# Editing a nanobody against a cyclophilin-like domain

The target is a cyclophilin TM1367-like domain-containing protein from the TACK group of archaea, and the binder is a 114-residue nanobody.

Target sequence: MIVSMYKHLSPLTVLHLSRKMPYETHAIRQRDTIVMPLNIIVGKEKSRSVYKRGDVVYSPQEGAIVVFLKNTTPSRAYNIIGEVEEGLDLLDSIKHAESIKIERIEEN

Starting nanobody: QVQLVESGGGLVQAGGSLRLSCAASGSDFDFGFTGWYRQAPGKQRELVAAIFIGGTTLYADSVKGRFTLSRDNAKNTVYLQMNSLKPEDTAVYYCNVSQGRLYWGQGTQVTVSS

Co-folded model of the target and the binder:
Amino acid sequence: MIVSMYKHLSPLTVLHLSRKMPYETHAIRQRDTIVMPLNIIVGKEKSRSVYKRGDVVYSPQEGAIVVFLKNTTPSRAYNIIGEVEEGLDLLDSIKHAESIKIERIEEN
Amino acid sequence: QVQLVESGGGLVQAGGSLRLSCAASGSDFDFGFTGWYRQAPGKQRELVAAIFIGGTTLYADSVKGRFTLSRDNAKNTVYLQMNSLKPEDTAVYYCNVSQGRLYWGQGTQVTVSS
């Protein structure tokens, strides 16, 4: 599964995430989202009024990356950080929780 | 490195209660996502309860209303209060912390007799 991160939308969030990687955690299914805790403390940055299937955000409240599996009007603040490029159906196949490792794939 | 020590398991009759503790130690330890998992013989390990860095909790449907997770940051300890225990809750219970890597405790056995 490959995620593309967009530094220009939430630059502080993306910077802190990059510094933490590689990171072992869980991918946890919560309804129409996959939640991956990384425990990074950041403030609010760029948000959207709606999110689409495959959008990737960071939740300051949960300290976690959140991937949307369905088009969603958010009920809480998120920092938009990117989108899934590959493997969204694999994420969507998670029923409860899986252990995962998150790594950078170097792109400038 | 983070070390996790579970305690509080044991044998209990159905309908009874147990309180599990997970004490964390190590240099640079800071609570983030912390969870309780359990594994019954012949089954896959399953997430039972977890708490996010901001304090939000989640529970497996099979334990909602019966189990309560709490965190004491001053003691670096997470608790799982298990009430109305059923024979189906019999398993080894593991504490887990995600802090760069996944850290697991040794596990504590919970056995619920009819």
């Amino acid at each position: 599964m490959i995620v593309s991160m967009y530094k220009h939308l939430s630059p502080l969030t993306v910077l802190h995430l990059s510094r933490k990687m590689p990171y072992e955690t869980h991918a946890i299914r919560q309804r129409d989202t996959i939640v991956m805790p990384l425990n990074i403390i950041v403030g609010k940055e760029k948000s959207r009024s709606v999110y689409k299937r495959g959008d990737v955000v960071y939740s300051p409240q949960e300290g976690a990356i959140v991937v949307f599996l369905k088009n969603t009007t958010p009920s809480r603040a998120y920092n938009i950080i990117g989108e899934v490029e590959e493997g969204l159906d694999l994420l969507d196949s998670i029923k409860h929780a899986e252990s995962i490792k998150i790594e950078r794939i170097e792109e400038n | 490195q983070v070390q996790l020590v579970e305690s509080g398991g044991g044998l209990v009759q159905a309908g009874g209660s147990l309180r599990l503790s997970c004490a964390a130690s190590g240099s640079d330890f800071d609570f983030g996502f912390t969870g309780w998992y359990r594994q019954a013989p012949g089954k896959q390990r399953e997430l039972v309860a977890a708490i996010f860095i901001g304090g939000t909790t989640l529970y497996a449907d099979s334990v909602k209303g019966r189990f309560t997770l709490s965190r004491d940051n001053a003691k670096n300890t997470v608790y799982l209060q298990m009430n109305s225990l059923k024979p189906e809750d019999t398993a080894v219970y593991y504490c887990n912390v995600s802090q760069g890597r996944l850290y697991w405790g040794q596990g504590t056995q919970v056995t619920v007799s009819s």

Numbering runs sequentially along each chain, without an antibody scheme. All structures and outcomes here are computed, and none has experimental support.

The nanobody's CDR3 lies along the target's Y23 to H26, making several backbone hydrogen bonds. Binder Y37 and N96 both hydrogen-bond to target H26. Nearby, binder F33, L47 and F52 cover a largely nonpolar patch that includes target I28, V35 and P37, while binder I53 reaches target N39 and I41.

Each mutant is built from, and compared with, the best design so far, called the template. Edited residues always belong to the binder.

## G54N, G100Y and L102Q

G54 in CDR2 grazes target Q61. In CDR3, G100 hydrogen-bonds through its backbone to target Y23 and E24, and L102 lies against E24, T25 and H26. After these edits, predicted affinity is far lower.

The mutant has no reliable placement, so its contacts cannot be read. Losing the nonpolar leucine may contribute, but the edits cannot be separated. The template stays.

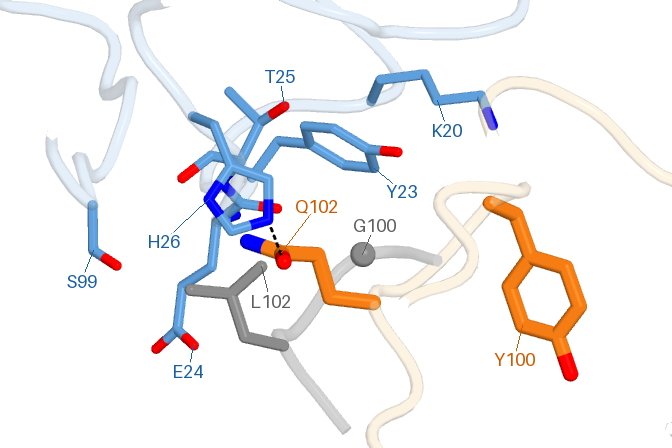
L102Q and G100Y near target Y23 to H26, with old side chains gray, new ones orange and target residues blue. Here and below, any dashes link polar atoms that lie close in one sampled model; the text follows the consensus of the predictions, so the two can differ.

## G32H, S98Y and R101D

G32 in CDR1 brushes target N39. In CDR3, S98 hydrogen-bonds to target Y23, E24, T25 and N39, and R101 rests against E24. This set is predicted to be strongly detrimental to binding.

No dependable pose emerges, and the edits are dropped. Tyrosine may crowd the serine's site, and aspartate may repel target E24.

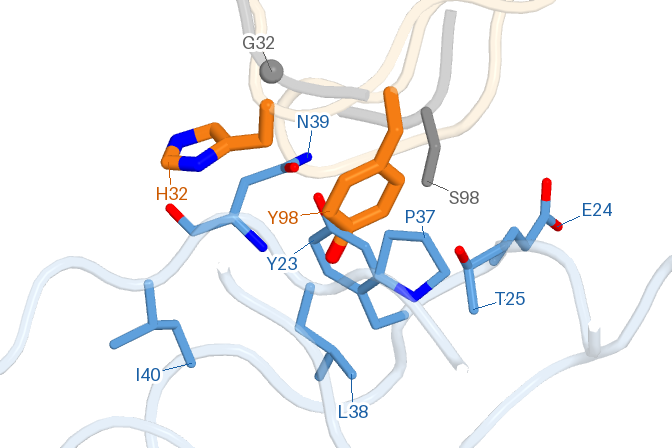
S98Y and G32H, laid onto the earlier pose, near target Y23 to T25 and P37 to N39.

## F52L

F52 in CDR2 touches target V35, P37 and E62. The binding outlook with leucine is likely positive.

L52 keeps only P37. Elsewhere, binder D30 gains a salt bridge to target K20 and a hydrogen bond to N39, and binder S98 gains a bond to Y23. Two backbone bonds to target N39 and the I41 contact are lost. The benefit may come from the binder settling differently, since position 52 itself touches less. This mutant becomes the template.

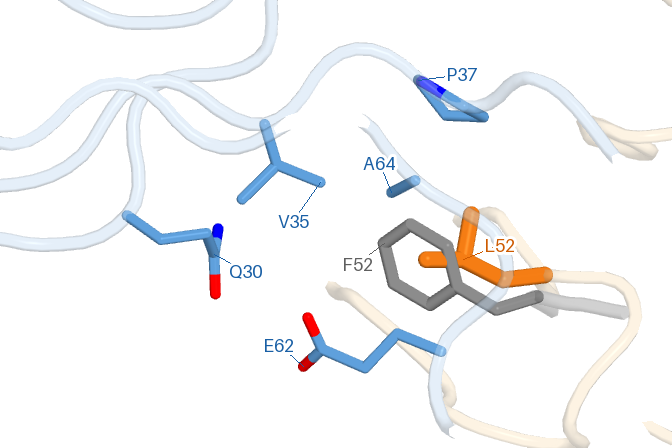
F52L beside target V35, P37 and E62.

## G54A, L58A and G100S

G54 skims target Q61 and E62, L58 in CDR2 meets target I28 and Q30, and G100 shares a backbone bond with target E24. With these edits, computed affinity is much lower.

A54 reaches E62 and S100 reaches Y23, but A58 nearly loses both its partners. Uncovering the nonpolar I28 plausibly costs more than the additions supply. The template is unchanged.

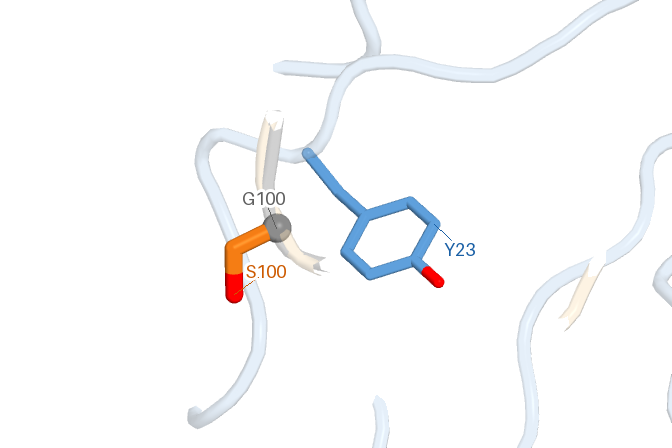
G100S beside target Y23.

## D28I, D30T, I53R and G100N

In CDR1, D28 has no lasting target contact, while D30 bonds to target K20 and N39. I53 touches target N39, and G100 holds its backbone bond to E24. The combination is predicted to harm binding severely.

R53 hydrogen-bonds to target N39, P60 and E62. However, T30 loses the salt bridge, N100 loses the E24 bond, and binder S98 leaves target T25. New CDR2 bonds apparently do not make up for a loosened CDR3, and the mutant is discarded.

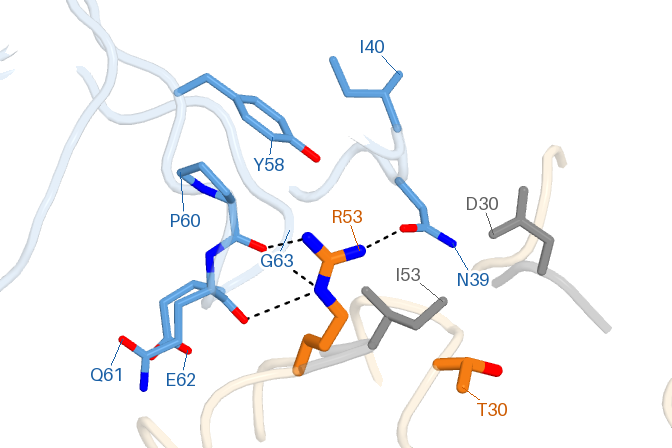
I53R and D30T near target N39 and P60 to G63.

## G54V, T56D and L58I

G54 lightly touches target Q61 and E62, T56 brushes E62, and L58 contacts I28 and Q30. The outlook for binding is likely to be strongly negative.

The complex cannot be modelled with confidence. An aspartate next to target E62 suggests charge repulsion, though it is not tested alone. The template stays.

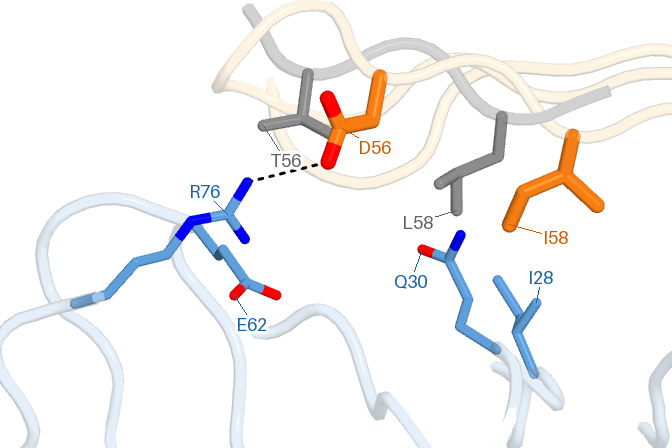
L58I and T56D near target I28, Q30, E62 and R76.

## G32A, G54L, L58I and G100K

G32 makes glancing contacts around target P37 to N39, and G54 with Q61 and E62. L58 sits against target I28 and Q30, and G100 bonds to the E24 backbone. After these edits, predicted affinity is higher.

A32 nestles against target P37 and L38, L54 meets Q61, and I58 keeps both partners. K100 retains the E24 bond, lies along target Y23, and hydrogen-bonds to the backbones of K20 and P22. Lysine suits such a site, with a hydrocarbon stem for the ring and an amine for carbonyl oxygens.

Binder D30 loses its bonds to target K20 and N39, and binder S98 its bond to Y23. Filling space beside three glycines probably compensates, although no single edit can be credited. All four enter the template.

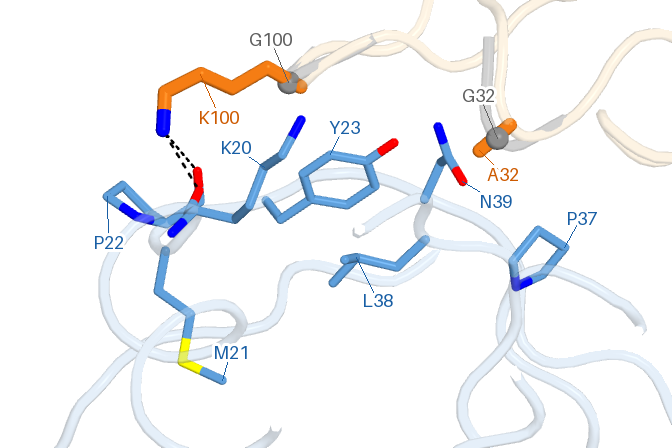
G100K and G32A near target K20 to Y23 and P37 to N39.

## L54V

L54 rests against target Q61. Valine here is predicted to be detrimental to binding.

V54 touches both Q61 and E62, so the contacts do not explain the decline. Branching close to the backbone may suit this loop less well. Leucine is kept.

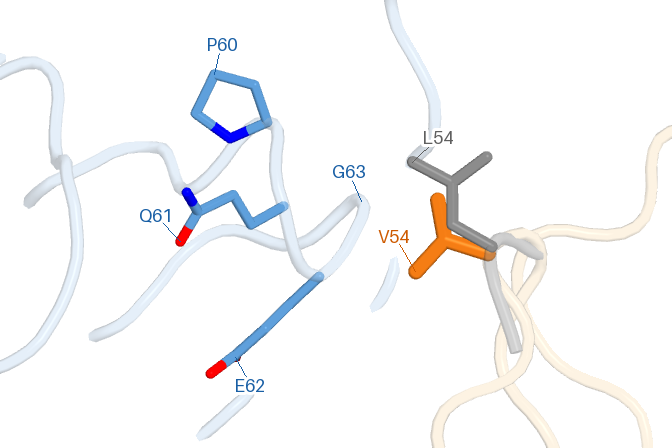
L54V beside target P60 to G63.

## S98H

S98 hydrogen-bonds to the backbone of target E24 and sits against T25. With histidine, the binding outlook is likely very poor.

The mutant finds no trustworthy pose. This lone edit suggests a tight site, where a small hydroxyl reaches the target backbone and a ring cannot fit. Serine stays.

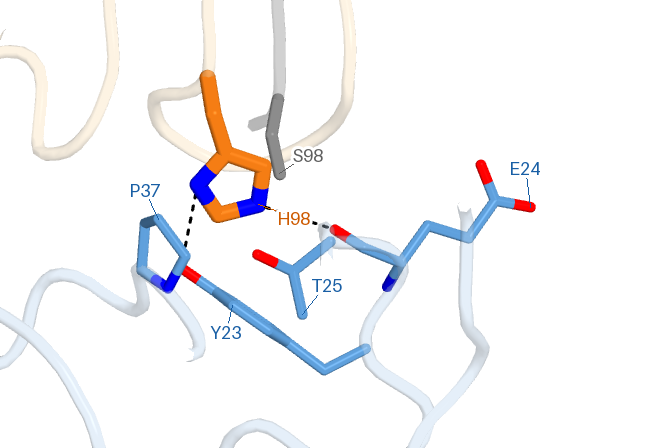
S98H near target Y23, E24, T25 and P37.

## F29S, L52F and Q99N

F29 in CDR1 makes no steady target contact, L52 touches target P37, and Q99 in CDR3 grazes target Y23. With these edits, modelled affinity is higher.

The restored F52 spans target I28, V35, P37 and A64, while S29 and N99 contribute little directly. Binder A32 adds target Y23 and N39, and binder D30 gains a backbone bond to N39. Leucine was favored earlier, so the preference at 52 may depend on the surrounding loops, or the other two edits may supply the gain. This mutant is the new template.

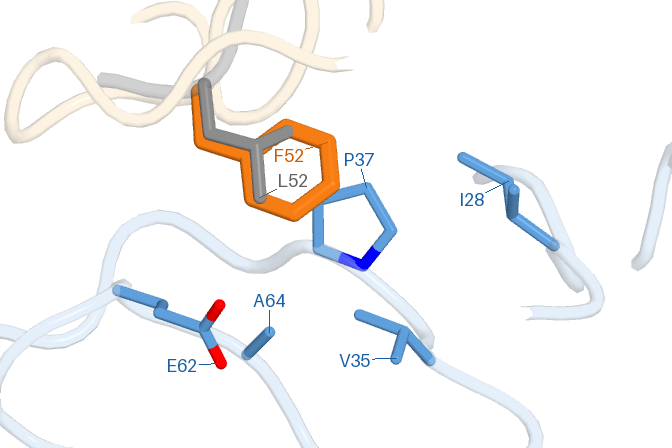
L52F among target I28, V35, P37 and A64.

## D30S

D30 makes a backbone hydrogen bond to target N39. Serine is predicted to be highly detrimental to binding.

S30 has no steady contact, and binder A32 loses target Y23, P37 and L38, despite some gains at binder F33, F52 and S98. Aspartate may help hold CDR1 in a shape that seats A32. It is retained.

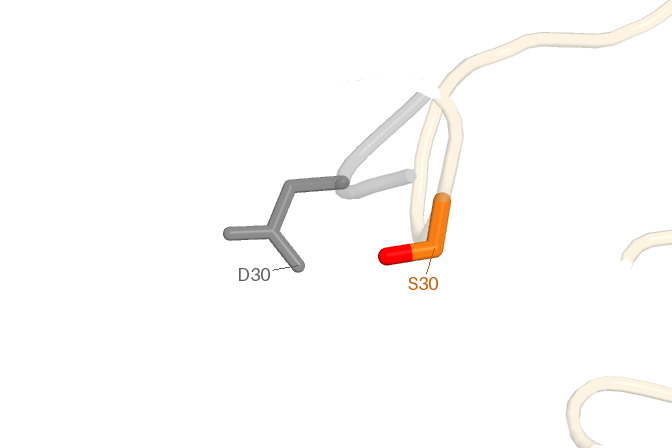
D30S, with the old binder laid onto the new pose and no target residue close enough to draw.

## F52Y, S98P and L102I

F52 covers target I28, V35, P37 and A64. S98 bonds to the target's E24 backbone, and L102 lies against E24 to H26. The binding outlook is likely negative.

Y52 hydrogen-bonds to target Q30 but leaves I28 and A64. P98 has no hydroxyl for E24, though it contacts Y23 and T25, and I102 keeps leucine's contacts. Binder A32 loses target Y23, P37 and L38. Reduced nonpolar packing may outweigh the new bonds, and the template stays.

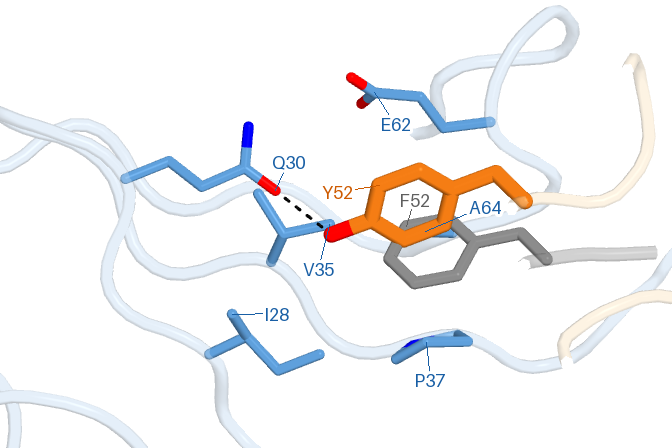
F52Y near target I28, Q30, V35, P37 and E62.

## L102Y

L102 contacts target E24, T25 and H26 and makes a backbone bond to E24. After this edit, expected affinity is far lower.

Y102 keeps E24 but exchanges T25 and H26 for target S99. Binder K100 also loses its backbone bond to target Y23, and binder T56 leaves E62. The ring seems too large for leucine's place, and the edit is dropped.

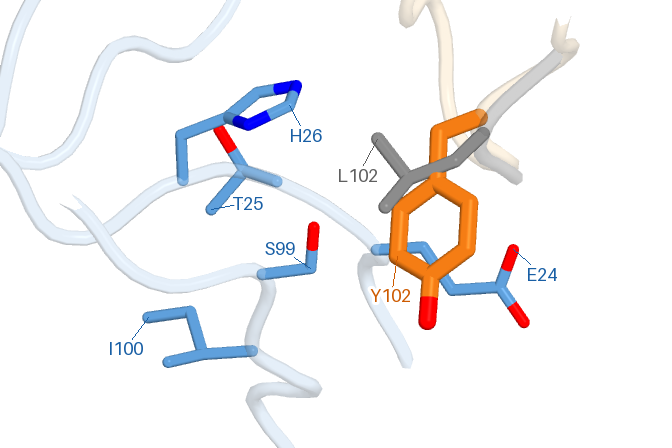
L102Y near target E24, T25, H26 and S99.

## D30L, F52N, S98L and L102G

D30 bonds to target N39, F52 covers the patch around V35, and S98 and L102 both hold E24 and T25. These edits are predicted to damage binding greatly.

No reliable complex results. Two nonpolar contacts are stripped back and two polar side chains replaced at once, so the cause cannot be assigned. The template is unchanged.

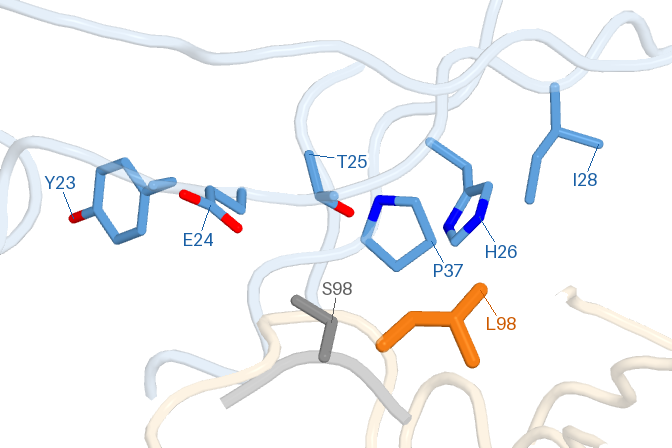
S98L near target Y23 to H26, I28 and P37.

## L102K

L102 lies across target E24, T25 and H26. For lysine, the binding outlook is likely strongly negative.

The model cannot place this mutant with any certainty. Although target E24 is acidic, the site appears to need compact nonpolar packing more than an opposite charge. Leucine remains.

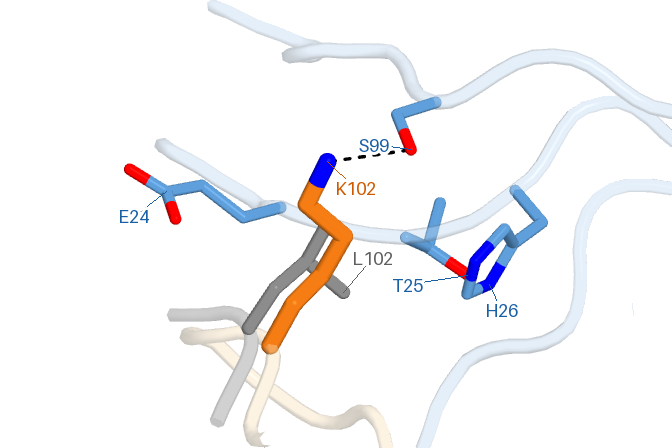
L102K near target E24, T25, H26 and S99.

## A32R, F33L, S98Y and R101L

A32 fits among target Y23, P37, L38 and N39, and F33 touches target H26, I28 and P37. S98 and R101 both contact target E24. After these edits, predicted affinity is much lower.

The pose is unresolved. Large side chains at the enclosed positions 32 and 98 probably clash, though neither is isolated here. The template stays.

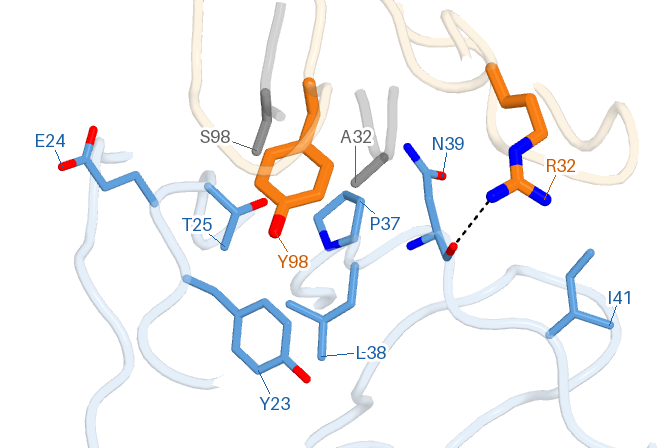
S98Y and A32R near target Y23 to T25 and P37 to N39.

## What this target wants from a binder

The best design is the template produced by F29S, L52F and Q99N. Its interface is modelled with confidence, and it is predicted to bind far better than the start. It carries F29S, G32A, G54L, L58I, Q99N and G100K, with position 52 back to phenylalanine.

Final nanobody: QVQLVESGGGLVQAGGSLRLSCAASGSDSDFAFTGWYRQAPGKQRELVAAIFILGTTIYADSVKGRFTLSRDNAKNTVYLQMNSLKPEDTAVYYCNVSNKRLYWGQGTQVTVSS

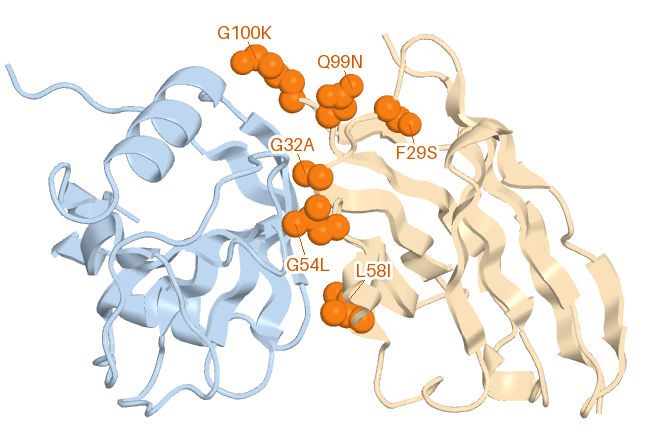
The final complex, with the target pale blue, the binder pale orange and side chains that differ from the start as orange spheres.

The predictions favor a CDR3 that hydrogen-bonds along the target backbone around Y23 and E24. Single edits support a small serine at binder position 98 and a compact, nonpolar leucine at 102. K100 adds bonds to target K20 and P22, though it was introduced in a group. Binder Y37 and N96 bond to target H26 but were never varied.

Over target I28, V35 and P37, the predictions favor nonpolar cover from binder F33, L47, I58 and position 52, where the choice of leucine or phenylalanine may depend on context. At the edges, they favor aspartate over serine at 30, leucine over valine at 54, and a small alanine at 32.

They disfavor bulk at binder position 98, and tyrosine or lysine at 102. Grouped edits also caution against acidic side chains facing target E24 or E62, and against adding peripheral hydrogen bonds at the expense of the CDR3 contacts.